Side-chain swaps in an antibody Fv against a KaiB family protein

The target was a circadian clock KaiB family protein, possibly a single domain of it: MSNPQAGEEIWVFLLYVAGNSRRSVRANESLRKICDEYLRGRYTIEVIDLLEHPELAAREQIVAIPTLVRQLPLPVRKVIGDLSCEERVLAGLDLALPRCVTVSG

The starting Fv, numbered sequentially along each chain: VH: QVQLVQSGAEVVKPGASVKVSCKASGYYIGYHYLHWVRQAPGQGLEWIGSIEPGQGKTNYAQKFQGRATLTVDTSISTAYMELSRLRSDDTAVYYCTRLENGIYGTLSVWGKGTTVTVSS VL: DIVMTQTPLSLSVTPGQPASISCKSSQSLLYVLGINLLSWYLQKPGQSPQSLIYKASNRASGVPDRFSGSGSGTDFTLKISRVEAEDVGVYYCGQTLNNRATFGSGTKVEIK

Predicted complex (target, then binder):
Amino acid sequence: MSNPQAGEEIWVFLLYVAGNSRRSVRANESLRKICDEYLRGRYTIEVIDLLEHPELAAREQIVAIPTLVRQLPLPVRKVIGDLSCEERVLAGLDLALPRCVTVSG
Amino acid sequence: QVQLVQSGAEVVKPGASVKVSCKASGYYIGYHYLHWVRQAPGQGLEWIGSIEPGQGKTNYAQKFQGRATLTVDTSISTAYMELSRLRSDDTAVYYCTRLENGIYGTLSVWGKGTTVTVSS
Amino acid sequence: DIVMTQTPLSLSVTPGQPASISCKSSQSLLYVLGINLLSWYLQKPGQSPQSLIYKASNRASGVPDRFSGSGSGTDFTLKISRVEAEDVGVYYCGQTLNNRATFGSGTKVEIK
Repeated sequence: MSNPQAGEEIWVFLLYVAGNSRRSVRANESLRKICDEYLRGRYTIEVIDLLEHPELAAREQIVAIPTLVRQLPLPVRKVIGDLSCEERVLAGLDLALPRCVTVSG
Repeated sequence: QVQLVQSGAEVVKPGASVKVSCKASGYYIGYHYLHWVRQAPGQGLEWIGSIEPGQGKTNYAQKFQGRATLTVDTSISTAYMELSRLRSDDTAVYYCTRLENGIYGTLSVWGKGTTVTVSS
Repeated sequence: DIVMTQTPLSLSVTPGQPASISCKSSQSLLYVLGINLLSWYLQKPGQSPQSLIYKASNRASGVPDRFSGSGSGTDFTLKISRVEAEDVGVYYCGQTLNNRATFGSGTKVEIK
């Protein structure tokens, strides 16, 4: 695509939350911090609040809040539960290996 | 229900500043970018800037860089737009609006607008 | 910033007849997943703008199916298959790439 990030891989995340619960707010903050640190403008985050869209919990088989889904790059990955631990989130998203890659890019 | 409730009309003198508030209800303000858009009488929509409320990252239209300041206080669910060194052509209705989900990219929730009149 | 050029600037339509509004952007609005970050908004007299179309072709909730959007990249069109009295107002296209926004100058739609 010829958009502003032409030639760059854009990571796509869905973050399922429930209103302003503490775990939901912390998950949003942690995800954005991680993405700014490791992906630097190469990401987009869609926050899906199940209080606004309650039908999506069953449809998307969301069994716990928060749930983080990496839609791109493939394959799809999910990280469920307390997302405040950076190391767990990085491992669950396969970002732990990018440290070697990000040094070159 | 999701709402953005804006502060009331302002009449200010040239050279002064104005600060307009926008209170979010029905969702956590930190989940979505907020944009500010103005509309002068009889004119179209003009983008002022945007803010990511959790971390405070801002973007401003070139025309407003240095004059507009966007802030958010997430503890009271309120965003602010301050415009300094006002002139008569800043007379407009000022809207706050919520950007929906990054990949859907629409401004779906709008405040009712705040009329700012710059009068000598 | 991305310049949005909207034509016509005004449109006077006989009730029940179709209307078409063009929007061209100075840069491609294509984003990830083949999505165009182009929206159409309607501002009815005395009201705030409201979203009609997002992602170039998706109708917002509650928007009648006589409204349709099409196009990709830099060229976009809003069509109203049969204009009704309630459709009077000013229509804007707008883009939201990179957490910024710009709007077309607007198209005023009136009933003749």

All structures and binding effects here came from computation, and none was measured.

1. The first swap was VL L30->F, in CDR-L1, where the leucine had no steady contact with the target. One would expect this variant to bind more weakly than the starting design. It gave no reliable pose, so the contacts could not explain the loss, and the starting design remained the incumbent.

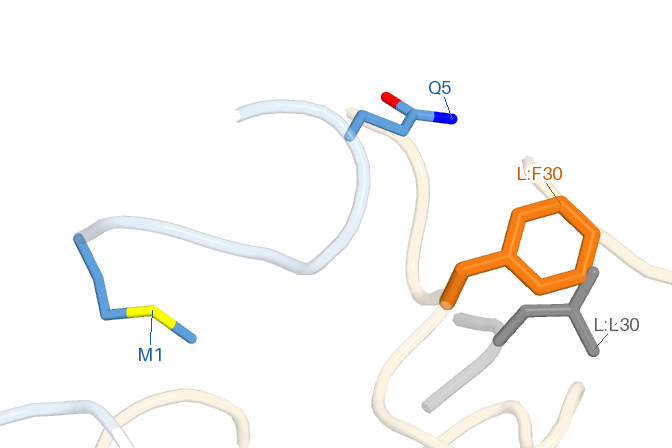
VL L30->F near target M1 and Q5, with the old side chain in gray, the new one in orange and target residues in blue. Each close-up shows one of several predicted models, with close polar atoms joined by dashes; the discussion ignores those that don't recur across predictions.

2. VH Y104->S replaced a CDR-H3 tyrosine that lay against target E46, on a strand. The swap was predicted to help binding. The serine only grazed E46, and VH N101 also lost its packing there, so added contact did not account for the gain. Perhaps the bulky ring had crowded the loop or shielded the acid from water. This variant became the incumbent.

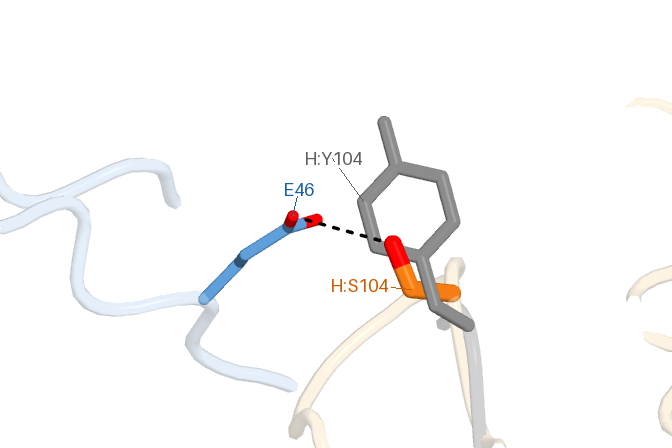
VH Y104->S beside target E46.

3. VH R98->Y changed the CDR-H3 arginine that formed a salt bridge with E52 in a target loop. The prediction flagged a possible affinity loss. Tyrosine hardly reached that glutamate and had no positive charge to offer it. Elsewhere, VH E52 lost its bridge to target R32 and sat near the like-charged target D36, while VH Y28 and VH Y31 slipped off target N20 and G19, respectively. A new hydrogen bond from VH Y28 to target E29 and packing of VH P53 against target R32 apparently did not compensate. The arginine, which probably helped anchor the arrangement, stayed.

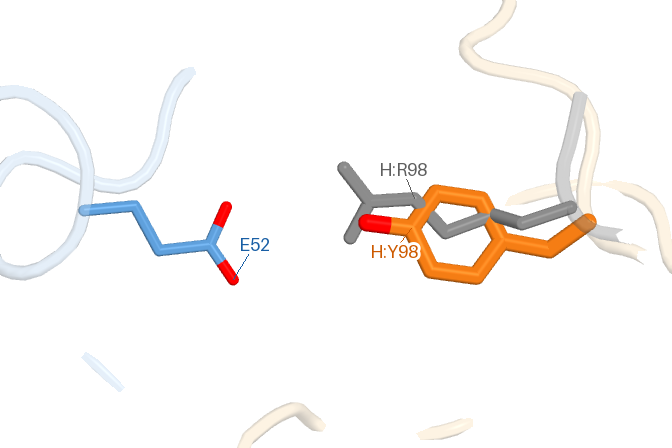
VH R98->Y beside target E52.

4. VH E52->D shortened the CDR-H2 acid that paired with R32 on a target helix. One would expect the variant to bind about as tightly as the incumbent. Aspartate kept the salt bridge, although VH K57 lost its own with target D36 and VH Y31 no longer rested on target G19. The long, flexible arginine could presumably meet either acid. With nothing gained, the glutamate was retained.

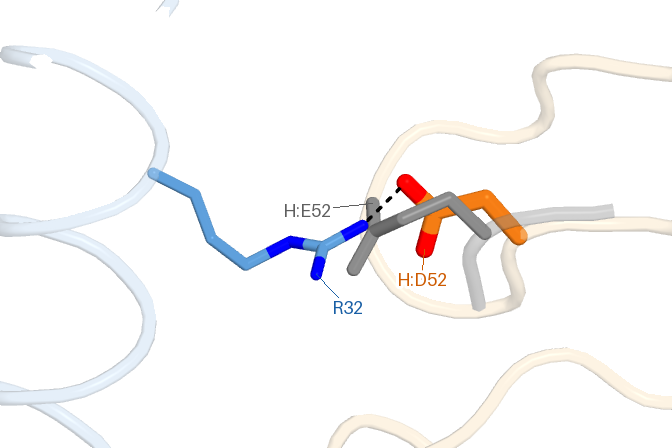
VH E52->D beside target R32.

5. VH Y28->A removed a CDR-H1 ring that sat against target N20 in a loop and V25 in a helix. In the model, this hurt binding badly. Alanine still touched N20 but not V25, the pose shifted, and the bridge from VH E52 to target R32 broke. The ring likely both covered the hydrophobic valine and braced the Fv in position, which a methyl group could not do. The incumbent stood.

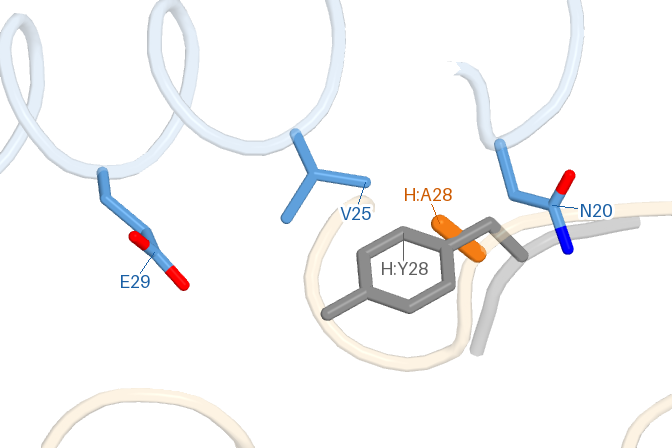
VH Y28->A with target N20, V25 and E29.

6. VH G54->S added a small side chain to a CDR-H2 position with no steady target contact. The prediction pointed to a possible affinity gain. Serine only brushed target N28, E29 and R32, but neighboring VH Q55 gained a hydrogen bond to the backbone of target E29. VH N101 returned to target E46, while framework residue VH V2 left target E52. Serine is less flexible than glycine, so it may have settled the loop in a shape that suited the helix. This variant, carrying VH S104 and S54, became the incumbent.

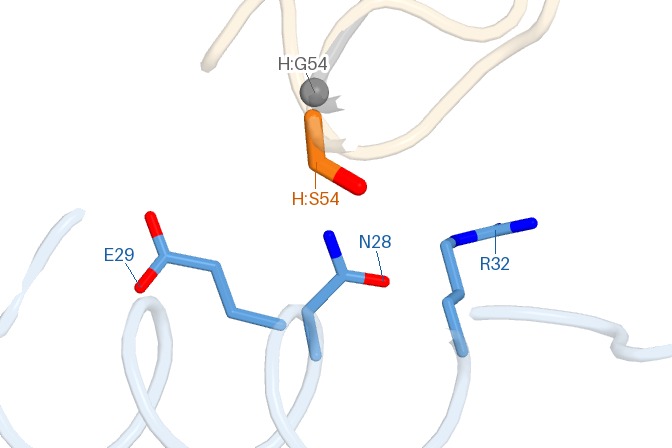
VH G54->S with target N28, E29 and R32.

7. VH H32->Y enlarged a CDR-H1 residue that made no consistent contact with the target. One would expect this variant to bind far more weakly than the incumbent. The tyrosine made only glancing contact with target V47 and E52, and VH Q55 stopped packing against target R32. Those changes hardly explained so large a drop, though the bigger ring may have disturbed the surrounding loops. The histidine was kept.

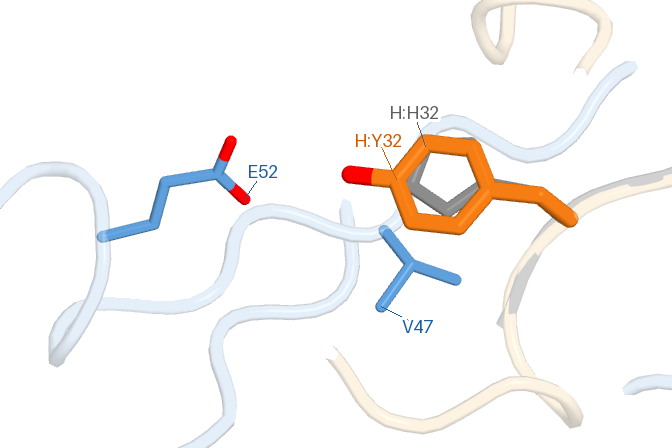
VH H32->Y with target V47 and E52.

8. VH E52->N put a neutral amide in place of the glutamate that lay along target R32 and formed a salt bridge with it. The modelled result was a severe loss of binding. No dependable pose emerged, but the earlier aspartate made a useful comparison. Aspartate and asparagine are nearly the same size, and only the charged one was tolerated, which suggested that negative charge mattered here more than length. The incumbent was unchanged.

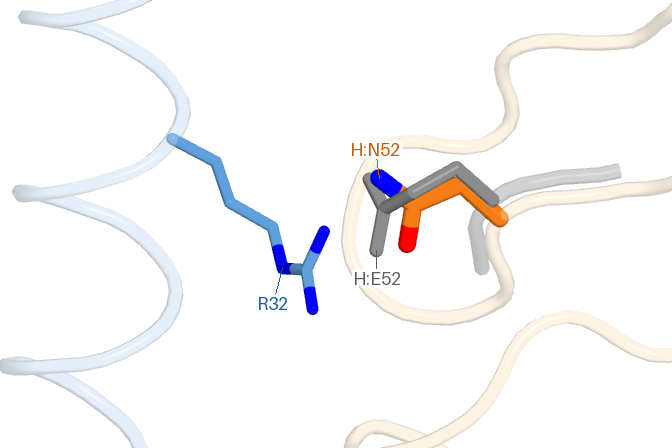
VH E52->N beside target R32.

9. VH N101->R replaced the CDR-H3 asparagine that rested against target E46. The prediction flagged a possible large loss of affinity. Arginine did form a salt bridge with E46, and VH V2 regained target E52. However, the hydrogen bonds from the VH Y31 backbone to target R32 and from VH Q55 to the target E29 backbone disappeared, and VH E100 came close to the like-charged target E52. Fitting the long side chain probably strained the interface by more than the charge pair was worth. The swap was dropped.

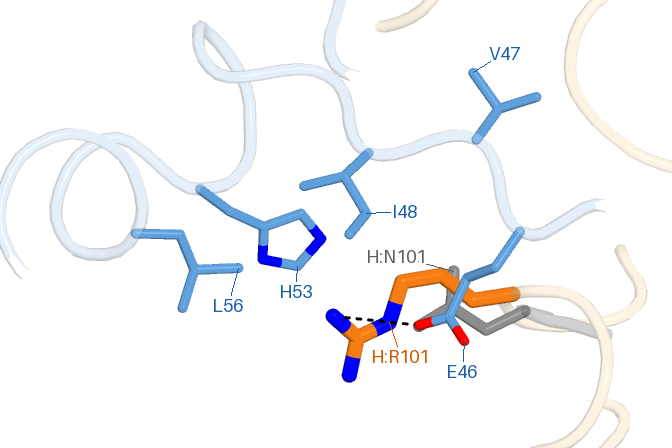
VH N101->R with target E46, V47, I48, H53 and L56.

10. VH N101->Y put an aromatic ring at the same position facing target E46. One would expect weaker binding than with the incumbent. The ring settled against H53 in a target loop instead of E46, and VH E100 again approached target E52. As with arginine, the likely trouble was a side chain too large for the spot that asparagine occupied. The incumbent held.

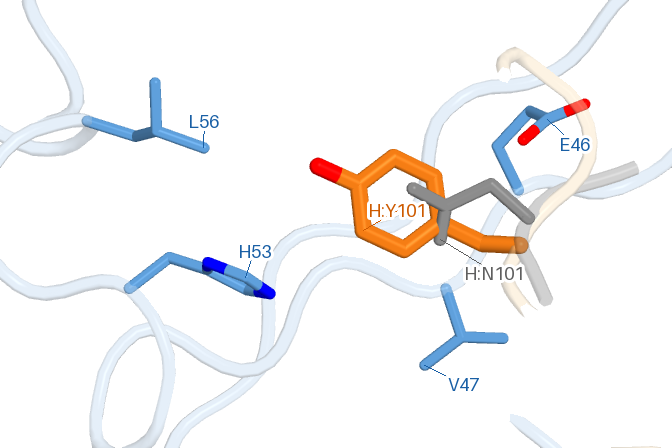
VH N101->Y with target E46, V47, H53 and L56.

11. VH S54->R replaced the serine that lightly touched target N28, E29 and R32. This swap was computed to hurt binding severely. The variant had no trustworthy pose, so any reason was tentative. A position this close to the helix might accept serine yet lack room for arginine, whose charge could also repel target R32. Serine stayed.

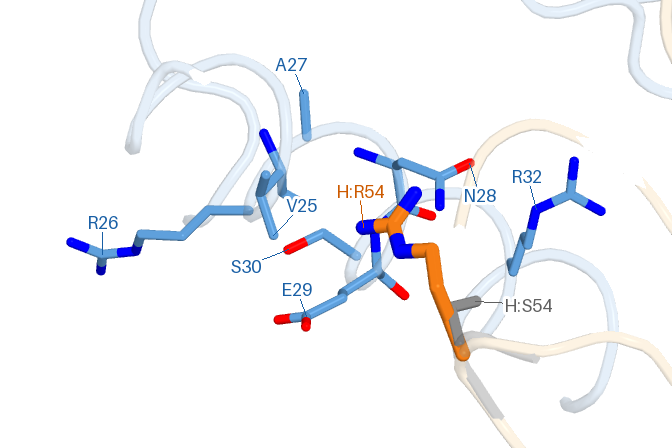
VH S54->R, laid onto the earlier design's pose, with target V25, R26, A27, N28, E29, S30 and R32.

12. VL Y31->V exchanged the CDR-L1 tyrosine lying against T44 on a target strand. The model flagged a possible drop in affinity. Valine made no lasting contact, and neighboring VL V32 lost its hold on target V12. The short, branched side chain probably could not span the gap, loosening this part of the loop. The tyrosine was retained.

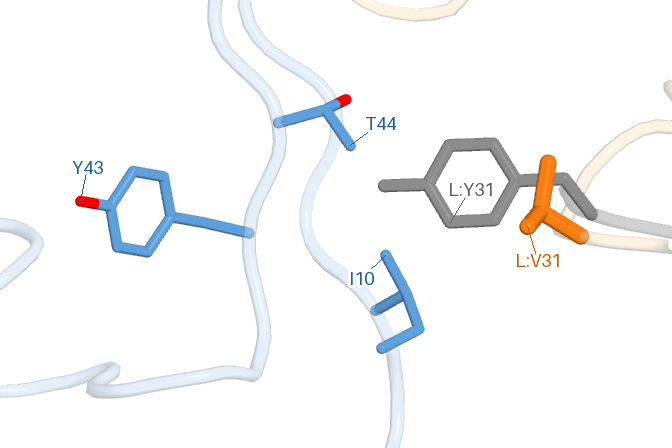
VL Y31->V with target I10, Y43 and T44.

13. VH N101->E placed an acid where asparagine packed against target E46. One would expect the variant to bind far more weakly than the incumbent. No convincing pose was found. Repulsion from E46 was a plausible contributor, but since the positive and aromatic replacements also lost ground, the broader inference was that this site preferred a compact, neutral side chain. Asparagine remained.

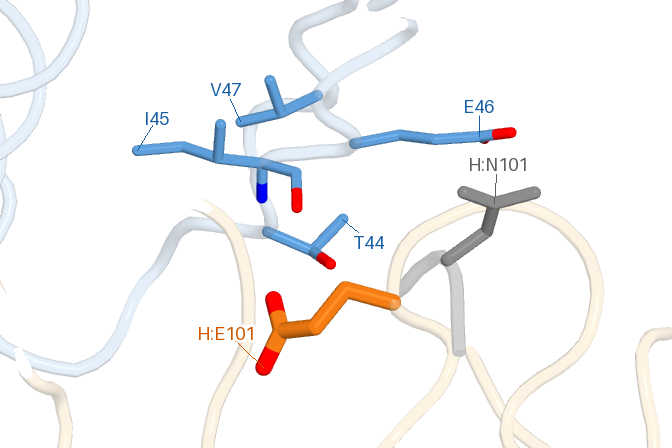
VH N101->E, laid onto the earlier design's pose, with target T44, I45, E46 and V47.

14. VH I103->L moved the branch point of a CDR-H3 side chain that only skimmed target T44 and E46. The swap helped predicted binding. Leucine packed properly against T44, probably because branching farther from the backbone put its methyl groups within better reach. VH E100 drew near target E52 here too, so that like-charge approach did not by itself rule out a gain. This variant became the incumbent, adding VH L103 to S54 and S104.

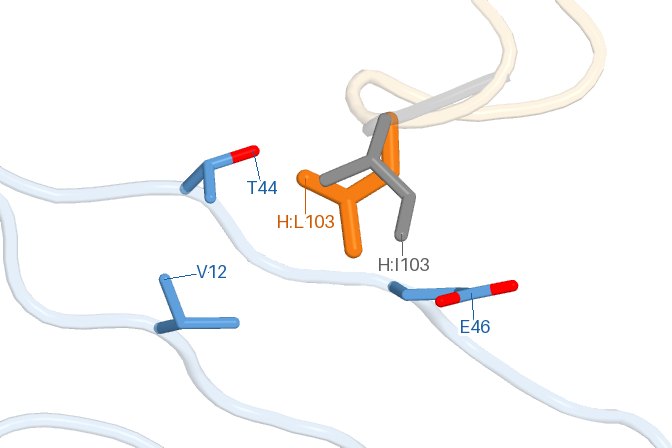
VH I103->L with target V12, T44 and E46.

15. VH E100->Y removed the CDR-H3 acid that now sat close to target E52. The prediction suggested little or no change in affinity. Tyrosine found no steady partner, and VH N101 traded a hydrogen bond with target E46 for one with the backbone of target V47. Either the repulsion had been mild, as it can be between acids exposed to water, or other changes offset its removal. The incumbent kept its glutamate.

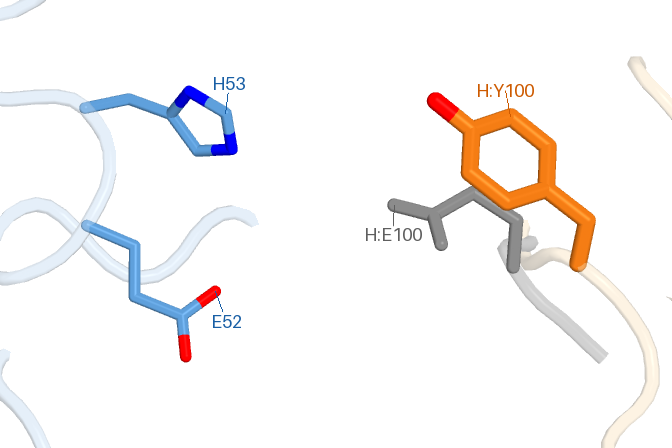
VH E100->Y with target E52 and H53.

16. VH H32->Y was tried again, now on an incumbent that included VH L103 and in which the histidine just grazed target V47. One would expect the variant to bind more weakly than that incumbent. This time tyrosine hydrogen-bonded to target E52, and VH E100 no longer sat near that acid. Both changes looked favorable, so the contacts did not explain the loss, although it was milder than before. Histidine may simply have fitted better among the loops, and it stayed.

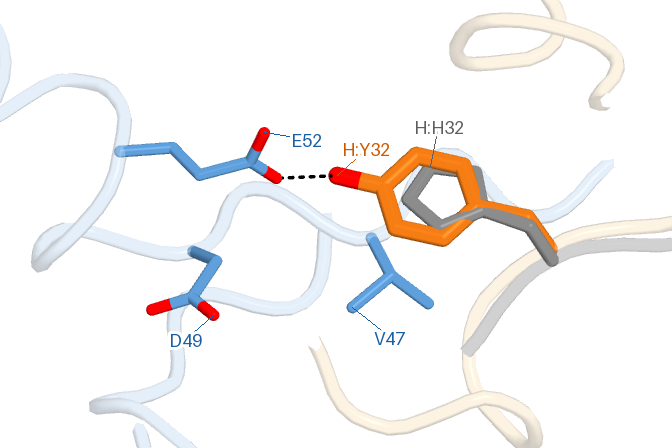
VH H32->Y with target V47, D49 and E52.

The best design overall was variant 14, carrying VH G54->S, VH I103->L and VH Y104->S. It had a confidently modelled interface and was predicted to bind far better than the starting Fv.

Its sequence was: VH: QVQLVQSGAEVVKPGASVKVSCKASGYYIGYHYLHWVRQAPGQGLEWIGSIEPSQGKTNYAQKFQGRATLTVDTSISTAYMELSRLRSDDTAVYYCTRLENGLSGTLSVWGKGTTVTVSS VL: DIVMTQTPLSLSVTPGQPASISCKSSQSLLYVLGINLLSWYLQKPGQSPQSLIYKASNRASGVPDRFSGSGSGTDFTLKISRVEAEDVGVYYCGQTLNNRATFGSGTKVEIK

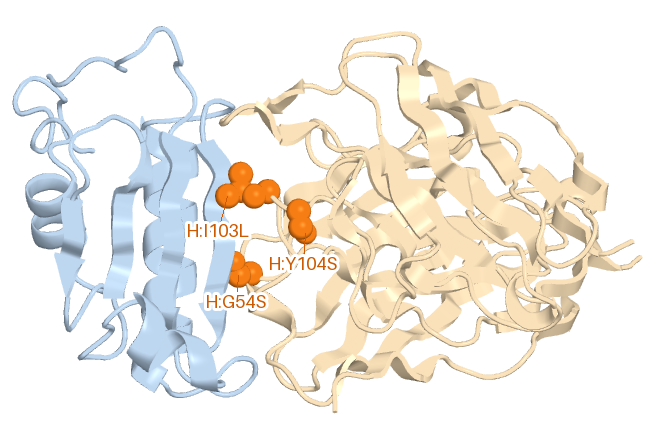
The whole final complex, with the target in pale blue, the Fv in pale orange and side chains that differ from the start as orange spheres.

For this target, the predictions favored aromatic packing supported by matched charges. VH Y28 covered target N20 and V25, and VL Y31 reached target T44, with smaller replacements faring worse at both. An acid at VH 52 paired with target R32, and arginine at VH 98 with target E52. Other contacts were never tested by a swap: VH Y31 against target V17, G19, N28 and V47, the VH G30 backbone with target N28, VH Q55 with target E29 and R32, VH K57 with target D36, and VL V32 and L33 against the target's hydrophobic I10, V12 and L72.

Close to the target's helix and strand, the predictions preferred modest side chains: serine at VH 54 and 104, asparagine at VH 101 and leucine at VH 103, while VH 100 accepted glutamate or tyrosine. They argued against removing the charge at VH 52 or 98, and against the bulkier residues tried at VH 32, 54 and 101 and VL 30, even where these brought a new salt bridge or hydrogen bond.